Scientist: The target is 2-amino-thiazoline-4-carboxylic acid hydrolase from Pseudomonadota: MTKPKEKMGILERRRIEAEIIKPIYAAMKRHVGKEKAQAILEEAIASDAIKAGQSMAQKQKSGATLKNFAAMQYLWEADDALKVELLTSDDQRLDYNVTRCRYAEMYQAMELGEIGSILSCTRDAHFIEGYNPDIEMSRTQTIMQGAAFCNFRYHLKSNTGSEKV

The starting minibinder is: NNDDFKFMIKQFLYSLIKALYKYMEKKKKKNDDDDDDDNDDDDDDDDDGIEKIIELILKILLAFQ

Backbone model:
């Protein structure tokens, strides 16, 4: 029996993606300018994040609930990638702060700070849209943009339309 | 491990190529809607740059073979 496969953590996945994107983004800036290069990257990232959310929703045997979403947060935290301060977690709300983000540190070290929000932070709203569009996410500040913490706030809209709707 | 990693990278690179083509299509459609007095010769230069970027991405995809 060969050595068991180790799943690559999301932090390492983002590192490899960023290494590939770096020369591509440099070429895009030269040819279409910074603004257009970033808009094109953001469209590609958003598309992938929506698909990832949809794929994850299909894997949830008990449905794409907020509880199941909260239970998968360890994927992003792997390898000490995030320091999380949980505030509220129930069937209708998930509120937490991120007080250290190794994704942000990684992009700065790679000289990719100007697109770090596109490469990672933008994914969050698109992932939840793909996962369950009845869950709303708000976040008004990020470490990537210079704040002391990221303020993630999720809530389930469809609690008014249950079967009990 | 190699198949999962290659699949993820290829999917992202294809998404980026798709976004680049979509950008080119939007610029061409915008020009077709215009009439006389159109001085959009510069748009062809942008298309050359985007095609070079797509070629770079395709070279990277081939390197994953």
């Amino acid at each position: 029996m060969t050595k068991p496969k180790e799943k690559m953590g999301i932090l390492e996945r983002r590192r490899i993606e960023a290494e590939i994107i770096k020369p591509i983004y440099a070429a895009m800036k030269r040819h279409v300018g910074k603004e257009k290069a970033q808009a094109i990257l953001e469209e590609a990232i958003a598309s992938d994040a929506i698909k990832a959310g949809q794929s994850m929703a299909q894997k949830q045997k008990s449905g794409a609930t907020l509880k199941n979403f909260a239970a998968m947060q360890y994927l992003w935290e792997a390898d000490d990638a995030l320091k999380v301060e949980l505030l509220t977690s129930d069937d209708q709300r998930l509120d937490y702060n991120v007080t250290r983000c190794r994704y942000a540190e990684m992009y700065q070290a790679m000289e990719l700070g100007e697109i770090g929000s596109i490469l990672s932070c933008t994914r969050d709203a698109h992932f939840i849209e793909g996962y369950n569009p009845d869950i709303e996410m708000s976040r008004t500040q990020t470490i990537m943009q210079g704040a002391a913490f990221c303020n993630f706030r999720y809530h389930l809209k469809s609690n008014t339309g249950s079967e009990k709707v | 491990n190699n198949d999962d990693f290659k699949f993820m990278i290829k999917q992202f690179l294809y998404s980026l190529i798709k976004a680049l083509y979509k950008y080119m299509e939007k610029k061409k459609k915008k020009n077709d809607d215009d009439d006389d007095d159109d001085n959009d010769d510069d748009d062809d230069d942008d298309d050359d740059g985007i095609e070079k970027i797509i070629e770079l991405i395709l070279k990277i995809l081939l390197a994953f073979q």

Colleague: Every structure and effect here comes from a model's prediction of the interface, not from measurement.

Scientist: What does Asp43Leu do to the binder?

Colleague: Asp43, in helix 2, has no steady contact with the target. The mutant is less likely to bind, by the model, and has no reliable placement. The contacts don't explain why.

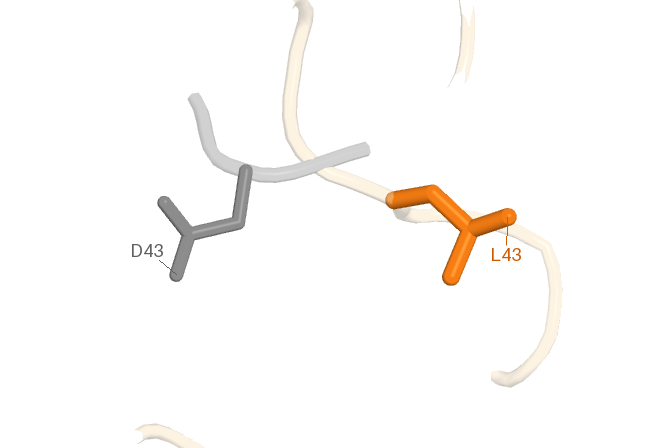
Asp43Leu is overlaid on the parent's pose, old side chain gray and new orange, with no target residue (otherwise blue) near enough to draw. These views use one predicted model apiece and draw its polar contacts as dashes; the discussion ignores those that don't recur across predictions.

Scientist: What about Asn1Tyr with Phe12Asp?

Colleague: Asn1 is a loop residue without a steady partner, while Phe12, in helix 1, rests against target Ile21, Ala44 and Ile45. The model finds binding less likely and cannot settle on a pose. Burying a charge in that nonpolar patch is probably costly, though either substitution could contribute.

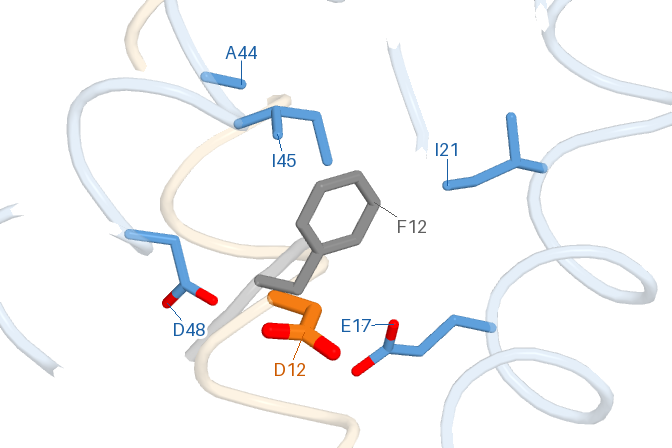
Phe12Asp is shown with target Glu17, Ile21, Ala44, Ile45 and Asp48.

Scientist: And Phe12Trp alone?

Colleague: This enlarges the ring facing that same patch. Predicted binding becomes less likely, with no dependable complex. Tryptophan is still hydrophobic, so its size or shape may be the difficulty.

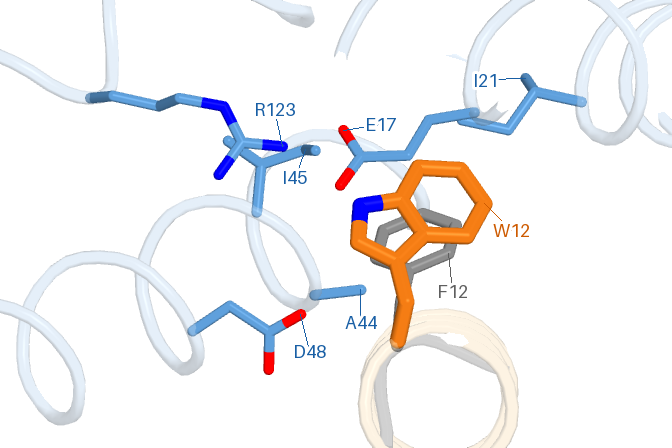
Phe12Trp is overlaid on the parent's pose near target Ile21, Ala44, Ile45 and Arg123.

Scientist: How does Phe12Tyr with Leu20Ser fare?

Colleague: Both add a hydroxyl to helix 1, where Phe12 meets its patch and Leu20 touches target Ile40. By the model, this mutant is less likely to bind, and its position is uncertain. Either polar group might be poorly accommodated against nonpolar side chains.

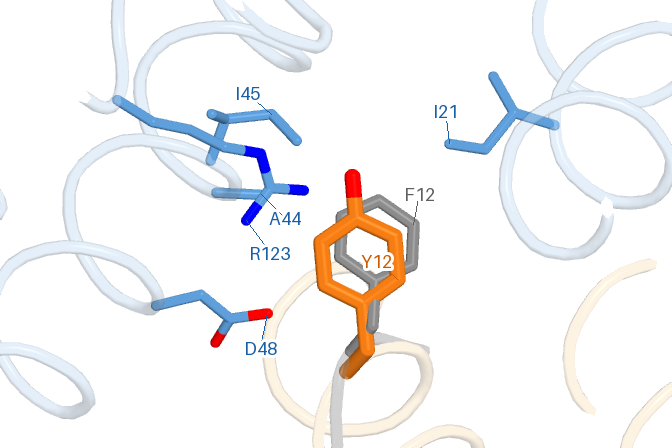
Phe12Tyr is overlaid on the parent's pose near target Ile21, Ala44, Ile45 and Asp48.

Scientist: What happens with Tyr23Ala?

Colleague: Tyr23, in helix 1, lies against target Lys36 and Ile40 and hydrogen bonds to that lysine. The computed chance of binding falls, and no clear pose emerges. Alanine presumably lacks the reach to replace those interactions.

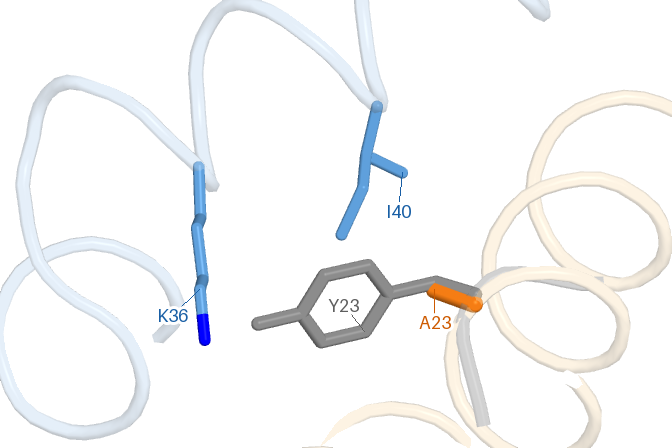
Tyr23Ala is shown with target Lys36 and Ile40.

Scientist: And Asp4Gln?

Colleague: Asp4, early in helix 1, only grazes target Lys7. The model rates the mutant less likely to bind and cannot place it reliably. Losing a negative charge near the lysine may matter, but so faint a contact is weak evidence.

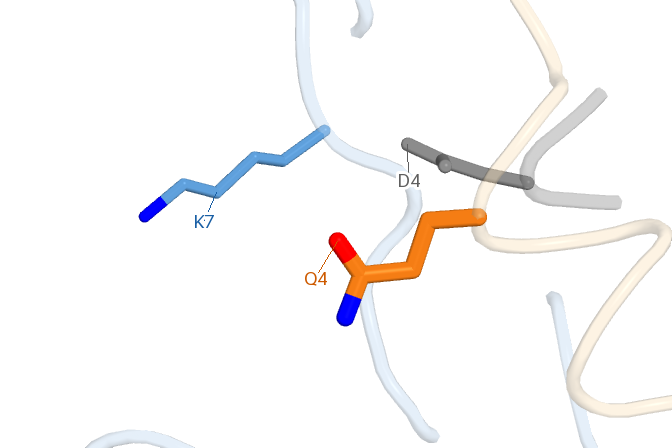
Asp4Gln is shown beside target Lys7.

Scientist: What about Leu20Glu with Ile57Phe?

Colleague: Leu20 touches target Ile40, and Ile57, in helix 2, touches target Ile24. Binding is predicted to be less likely, with no trustworthy arrangement. A charge against one isoleucine or a bulky ring against the other could be responsible.

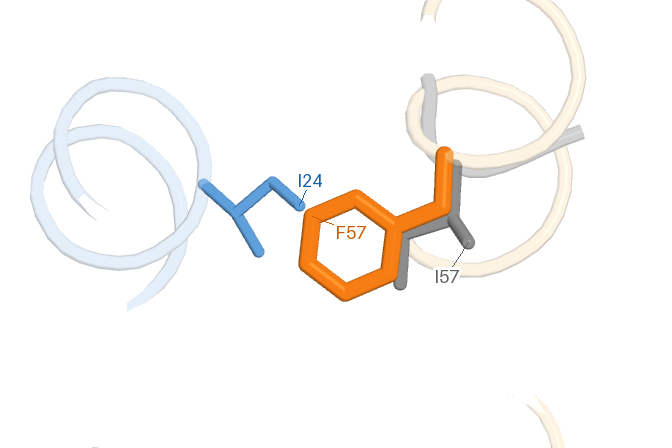
Ile57Phe is overlaid on the parent's pose beside target Ile24.

Scientist: How about Asn1Gly with Ile53Leu?

Colleague: Asn1 has no steady partner, whereas Ile53, in helix 2, sits against target Ala27, Met28 and His31. This pair makes binding less likely in the model and leaves the pose unresolved. Leucine's different branching might alter the fit, but its effect can't be separated from the glycine's.

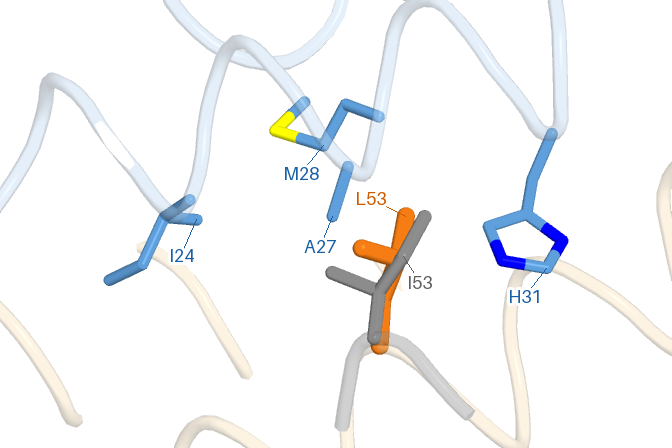
Ile53Leu is shown with target Ile24, Ala27, Met28 and His31.

Scientist: And Asn1Gly with Phe12Ile?

Colleague: The same loop substitution now accompanies removal of the ring facing target Ile21, Ala44 and Ile45. The mutant is more likely to bind, by the model, and replaces the starting design as the parent sequence. Gly1 makes no steady contact, Ile12 meets target Ile45, and binder Ala19 gains target Ile40. Binder Ile9 loses its packing with target Glu17, and binder Phe64 loosens from target Ile20. A compact hydrophobic residue may suit position 12, although Phe12Ile isn't tested alone.

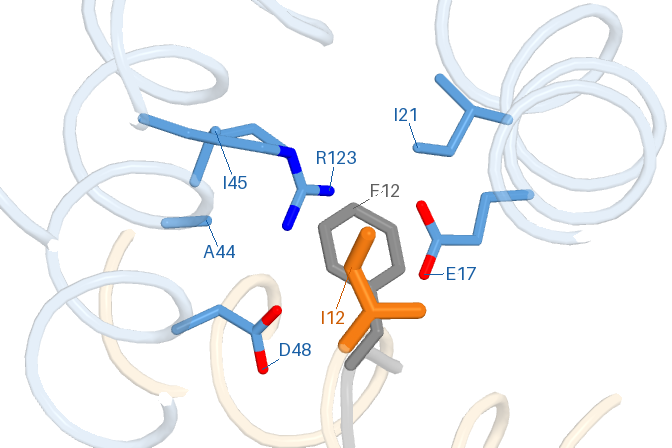
Phe12Ile is shown with target Glu17, Ile21, Ala44 and Ile45.

Scientist: What does Phe64Tyr do?

Colleague: Phe64, at the end of helix 2, now just brushes target Ile20. The predicted likelihood of binding rises, making this the parent sequence. Tyr64 settles against target Ile20, as does binder Leu13. Tyrosine plausibly suits the interface's edge, where its ring can cover a nonpolar residue while its hydroxyl stays in water.

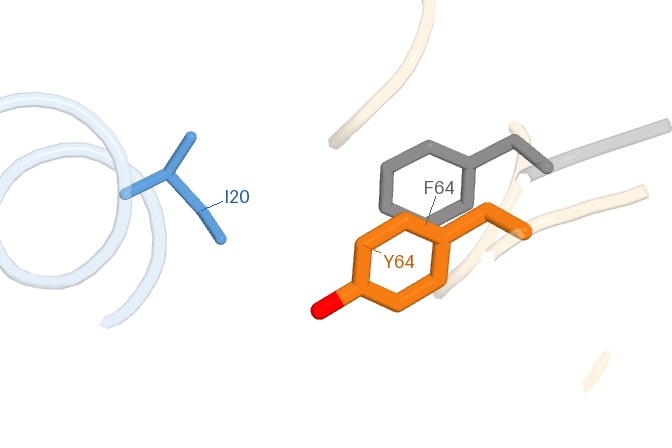
Phe64Tyr is shown beside target Ile20.

Scientist: What about Leu13Asn with Leu16Gln?

Colleague: Both are in helix 1, Leu13 against target Ile20 and Leu16 against target Ile24, Leu41 and Ala44. The model judges this mutant far less likely to bind and gives no reliable pose. Polar amides probably disrupt the hydrophobic center of the interface, though each one's share is unknown.

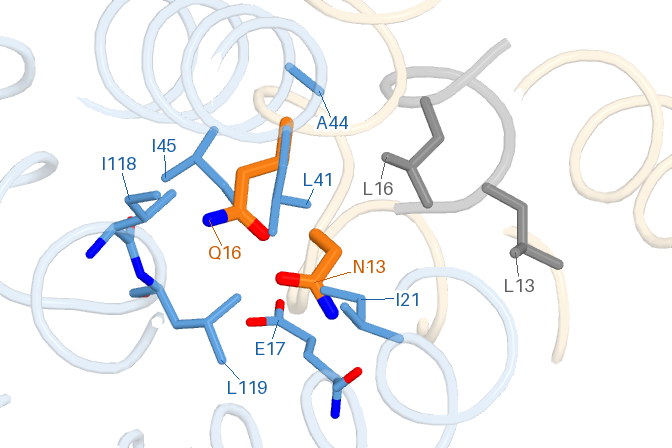
Leu16Gln and Leu13Asn are overlaid on the parent's pose near target Glu17, Ile21, Leu41 and Ala44.

Scientist: And Asp45Trp with Leu56Trp?

Colleague: In helix 2, Asp45 has no steady target contact, and Leu56 leans on target Ile24. Computed binding becomes far less likely, with no convincing placement. Tryptophan may crowd position 56, though the one at 45 could also disturb the binder.

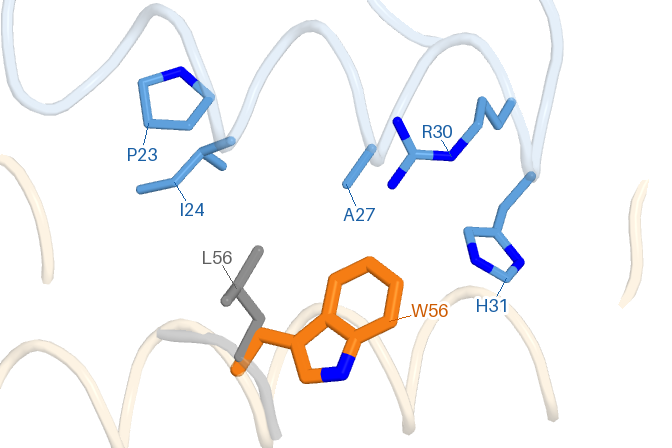
Leu56Trp is shown with target Pro23, Ile24, Ala27, Arg30 and His31.

Scientist: How does Ile9Pro with Asp46Trp fare?

Colleague: Ile9, in helix 1, touches target Ile16 and Ile20, while Asp46, in helix 2, forms a salt bridge with target Lys36. The mutant is about as likely to bind, by the model, so the parent sequence stays. Pro9 keeps target Ile20, and Trp46 merely skims target His31. Binder Phe7 picks up target Met8, Arg13 and Ile16, while binder Phe5 loses target Ile16 and binder Met8 loses target Met8 and Arg13. Proline may rearrange the start of the helix, with new contacts offsetting lost ones.

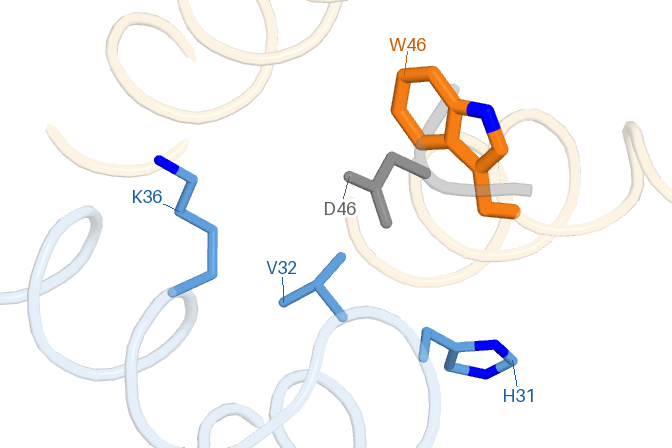
Asp46Trp is shown with target His31, Val32 and Lys36.

Scientist: What happens with Ile53Lys and Leu56Val?

Colleague: Ile53 currently meets target Met28 and His31, and Leu56 meets target Ile24. The predicted chance of binding drops sharply, and the pose is undetermined. Lysine brings charge to a largely nonpolar contact and valine shortens a packing side chain, so either might loosen helix 2 from the target.

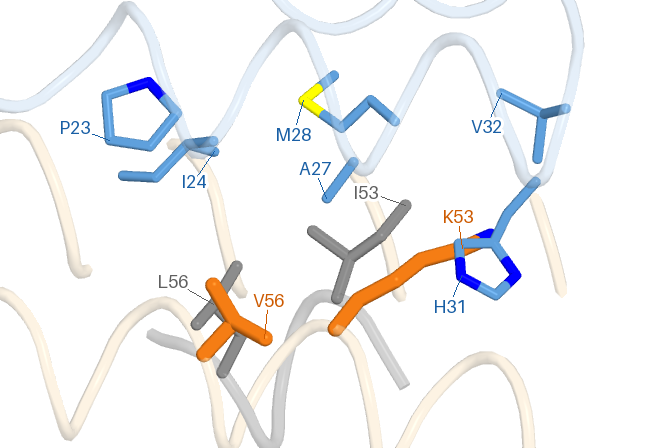
Ile53Lys and Leu56Val are shown with target Ile24, Ala27, Met28 and His31.

Scientist: And Phe5Met with Met8Val?

Colleague: In helix 1, Phe5 touches target Ile16, and the binder's Met8 touches the target's Met8, Arg13 and Ile16. The model finds this mutant more likely to bind, and it becomes the parent sequence. Met5 and Val8 keep those partners, and Val8 adds target Glu17, while binder Leu13 loses target Ile20. A flexible methionine and a compact valine may fit more closely here, but neither earns the credit alone.

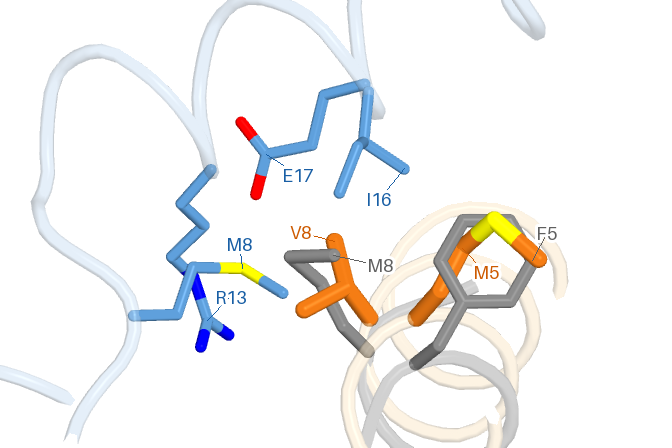
Met8Val and Phe5Met are shown with target Met8, Arg13, Ile16 and Glu17.

Scientist: What about Ile9Phe with Tyr23Ser?

Colleague: Ile9 lies against target Ile16 and Ile20, and Tyr23 against target Lys36 and Ile40. Binding comes out less likely in the prediction. Phe9 keeps both partners and binder Leu13 regains target Ile20, but Ser23 reaches only target Ile40. Losing the tyrosine is a plausible cause, given Tyr23Ala, though Phe9 may contribute.

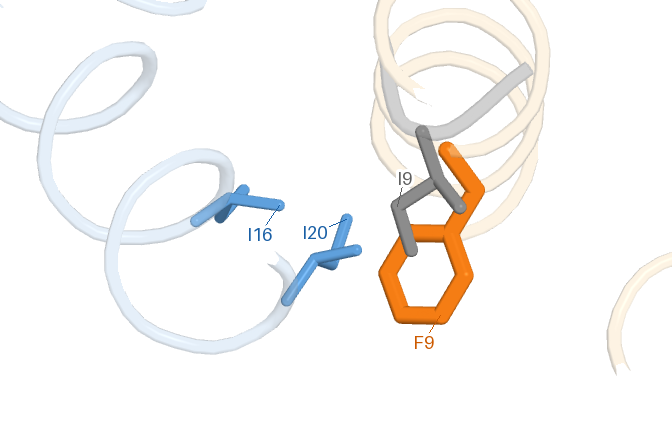
Ile9Phe is shown with target Ile16 and Ile20.

Scientist: How about Lys30Glu with Ile53Leu?

Colleague: Lys30, in helix 1, has no steady partner, and Ile53 touches target Met28 and His31. The modelled likelihood of binding is essentially unchanged, and neither substitution is kept. Leu53 holds both contacts and adds target Ala27 and Val32, while binder Tyr23 trades target Lys36 for Ala39. Extra contacts evidently needn't help. The contrast with the earlier Ile53Leu mutant may reflect the different parent or accompanying substitution.

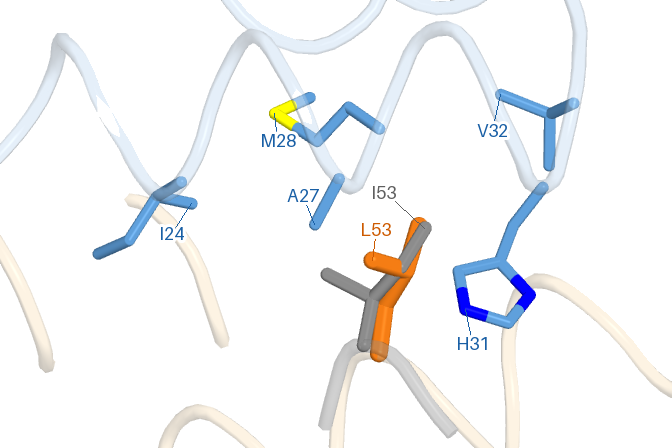
Ile53Leu is shown with target Ile24, Ala27, Met28, His31 and Val32.

Scientist: And Asp4Glu?

Colleague: Asp4 now lightly brushes target Met8. By the model, binding is about equally likely, so the parent sequence stands. Glu4 rests against that methionine and hydrogen bonds to its backbone, and binder Leu13 regains target Ile20. A peripheral hydrogen bond may add little because it competes with water.

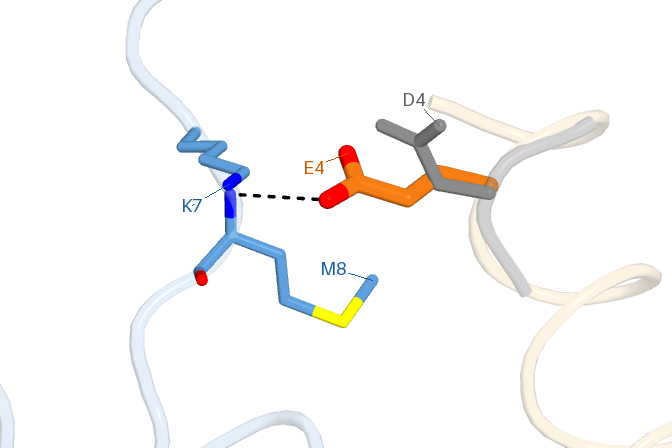
Asp4Glu is shown with target Lys7 and Met8.

Scientist: Which design is best overall?

Colleague: The one carrying Asn1Gly, Phe5Met, Met8Val, Phe12Ile and Phe64Tyr has a confidently predicted interface and is, by the model, far more likely to bind than the start: GNDDMKFVIKQILYSLIKALYKYMEKKKKKNDDDDDDDNDDDDDDDDDGIEKIIELILKILLAYQ

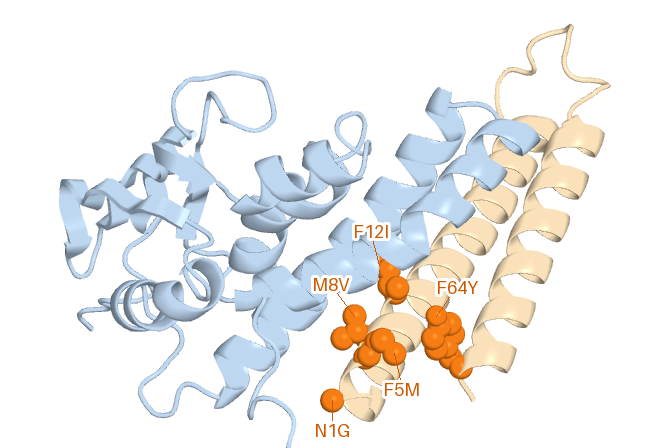
The final complex shows the target in pale blue and the binder in pale orange, with side chains that differ from the start as orange spheres.

Scientist: So what does this target want from a binder?

Colleague: The predictions favor two helices covering its isoleucine-rich surface with mostly medium-sized nonpolar side chains. On binder helix 1, Met5, Val8 and Ile9 gather around target Ile16, Ile12 now meets target Ile21, Leu16 meets target Ile24, and Ala19 and Leu20 cover target Ile40. On binder helix 2, Ile53 faces target Met28 and His31, while Ile57 and Ile60 share target Ile24.

At the edges, they favor tyrosine at 23, against target Lys36 and Ile40, and at 64, although Tyr64 is not among the final design's firm contacts. Binder Ser15 hydrogen bonds to target Asp48, and binder Lys22 and Asp46 form salt bridges with target Glu43 and Lys36 respectively, though the second bridge appears dispensable.

They disfavor tryptophan at 12, alanine at 23, glutamine at 4 and, for unclear reasons, leucine at 43. With less certainty, because the substitutions come in pairs, they also argue against polar or charged residues at binder positions 12, 13, 16, 20 and 53, and against bulky rings at 56 and 57.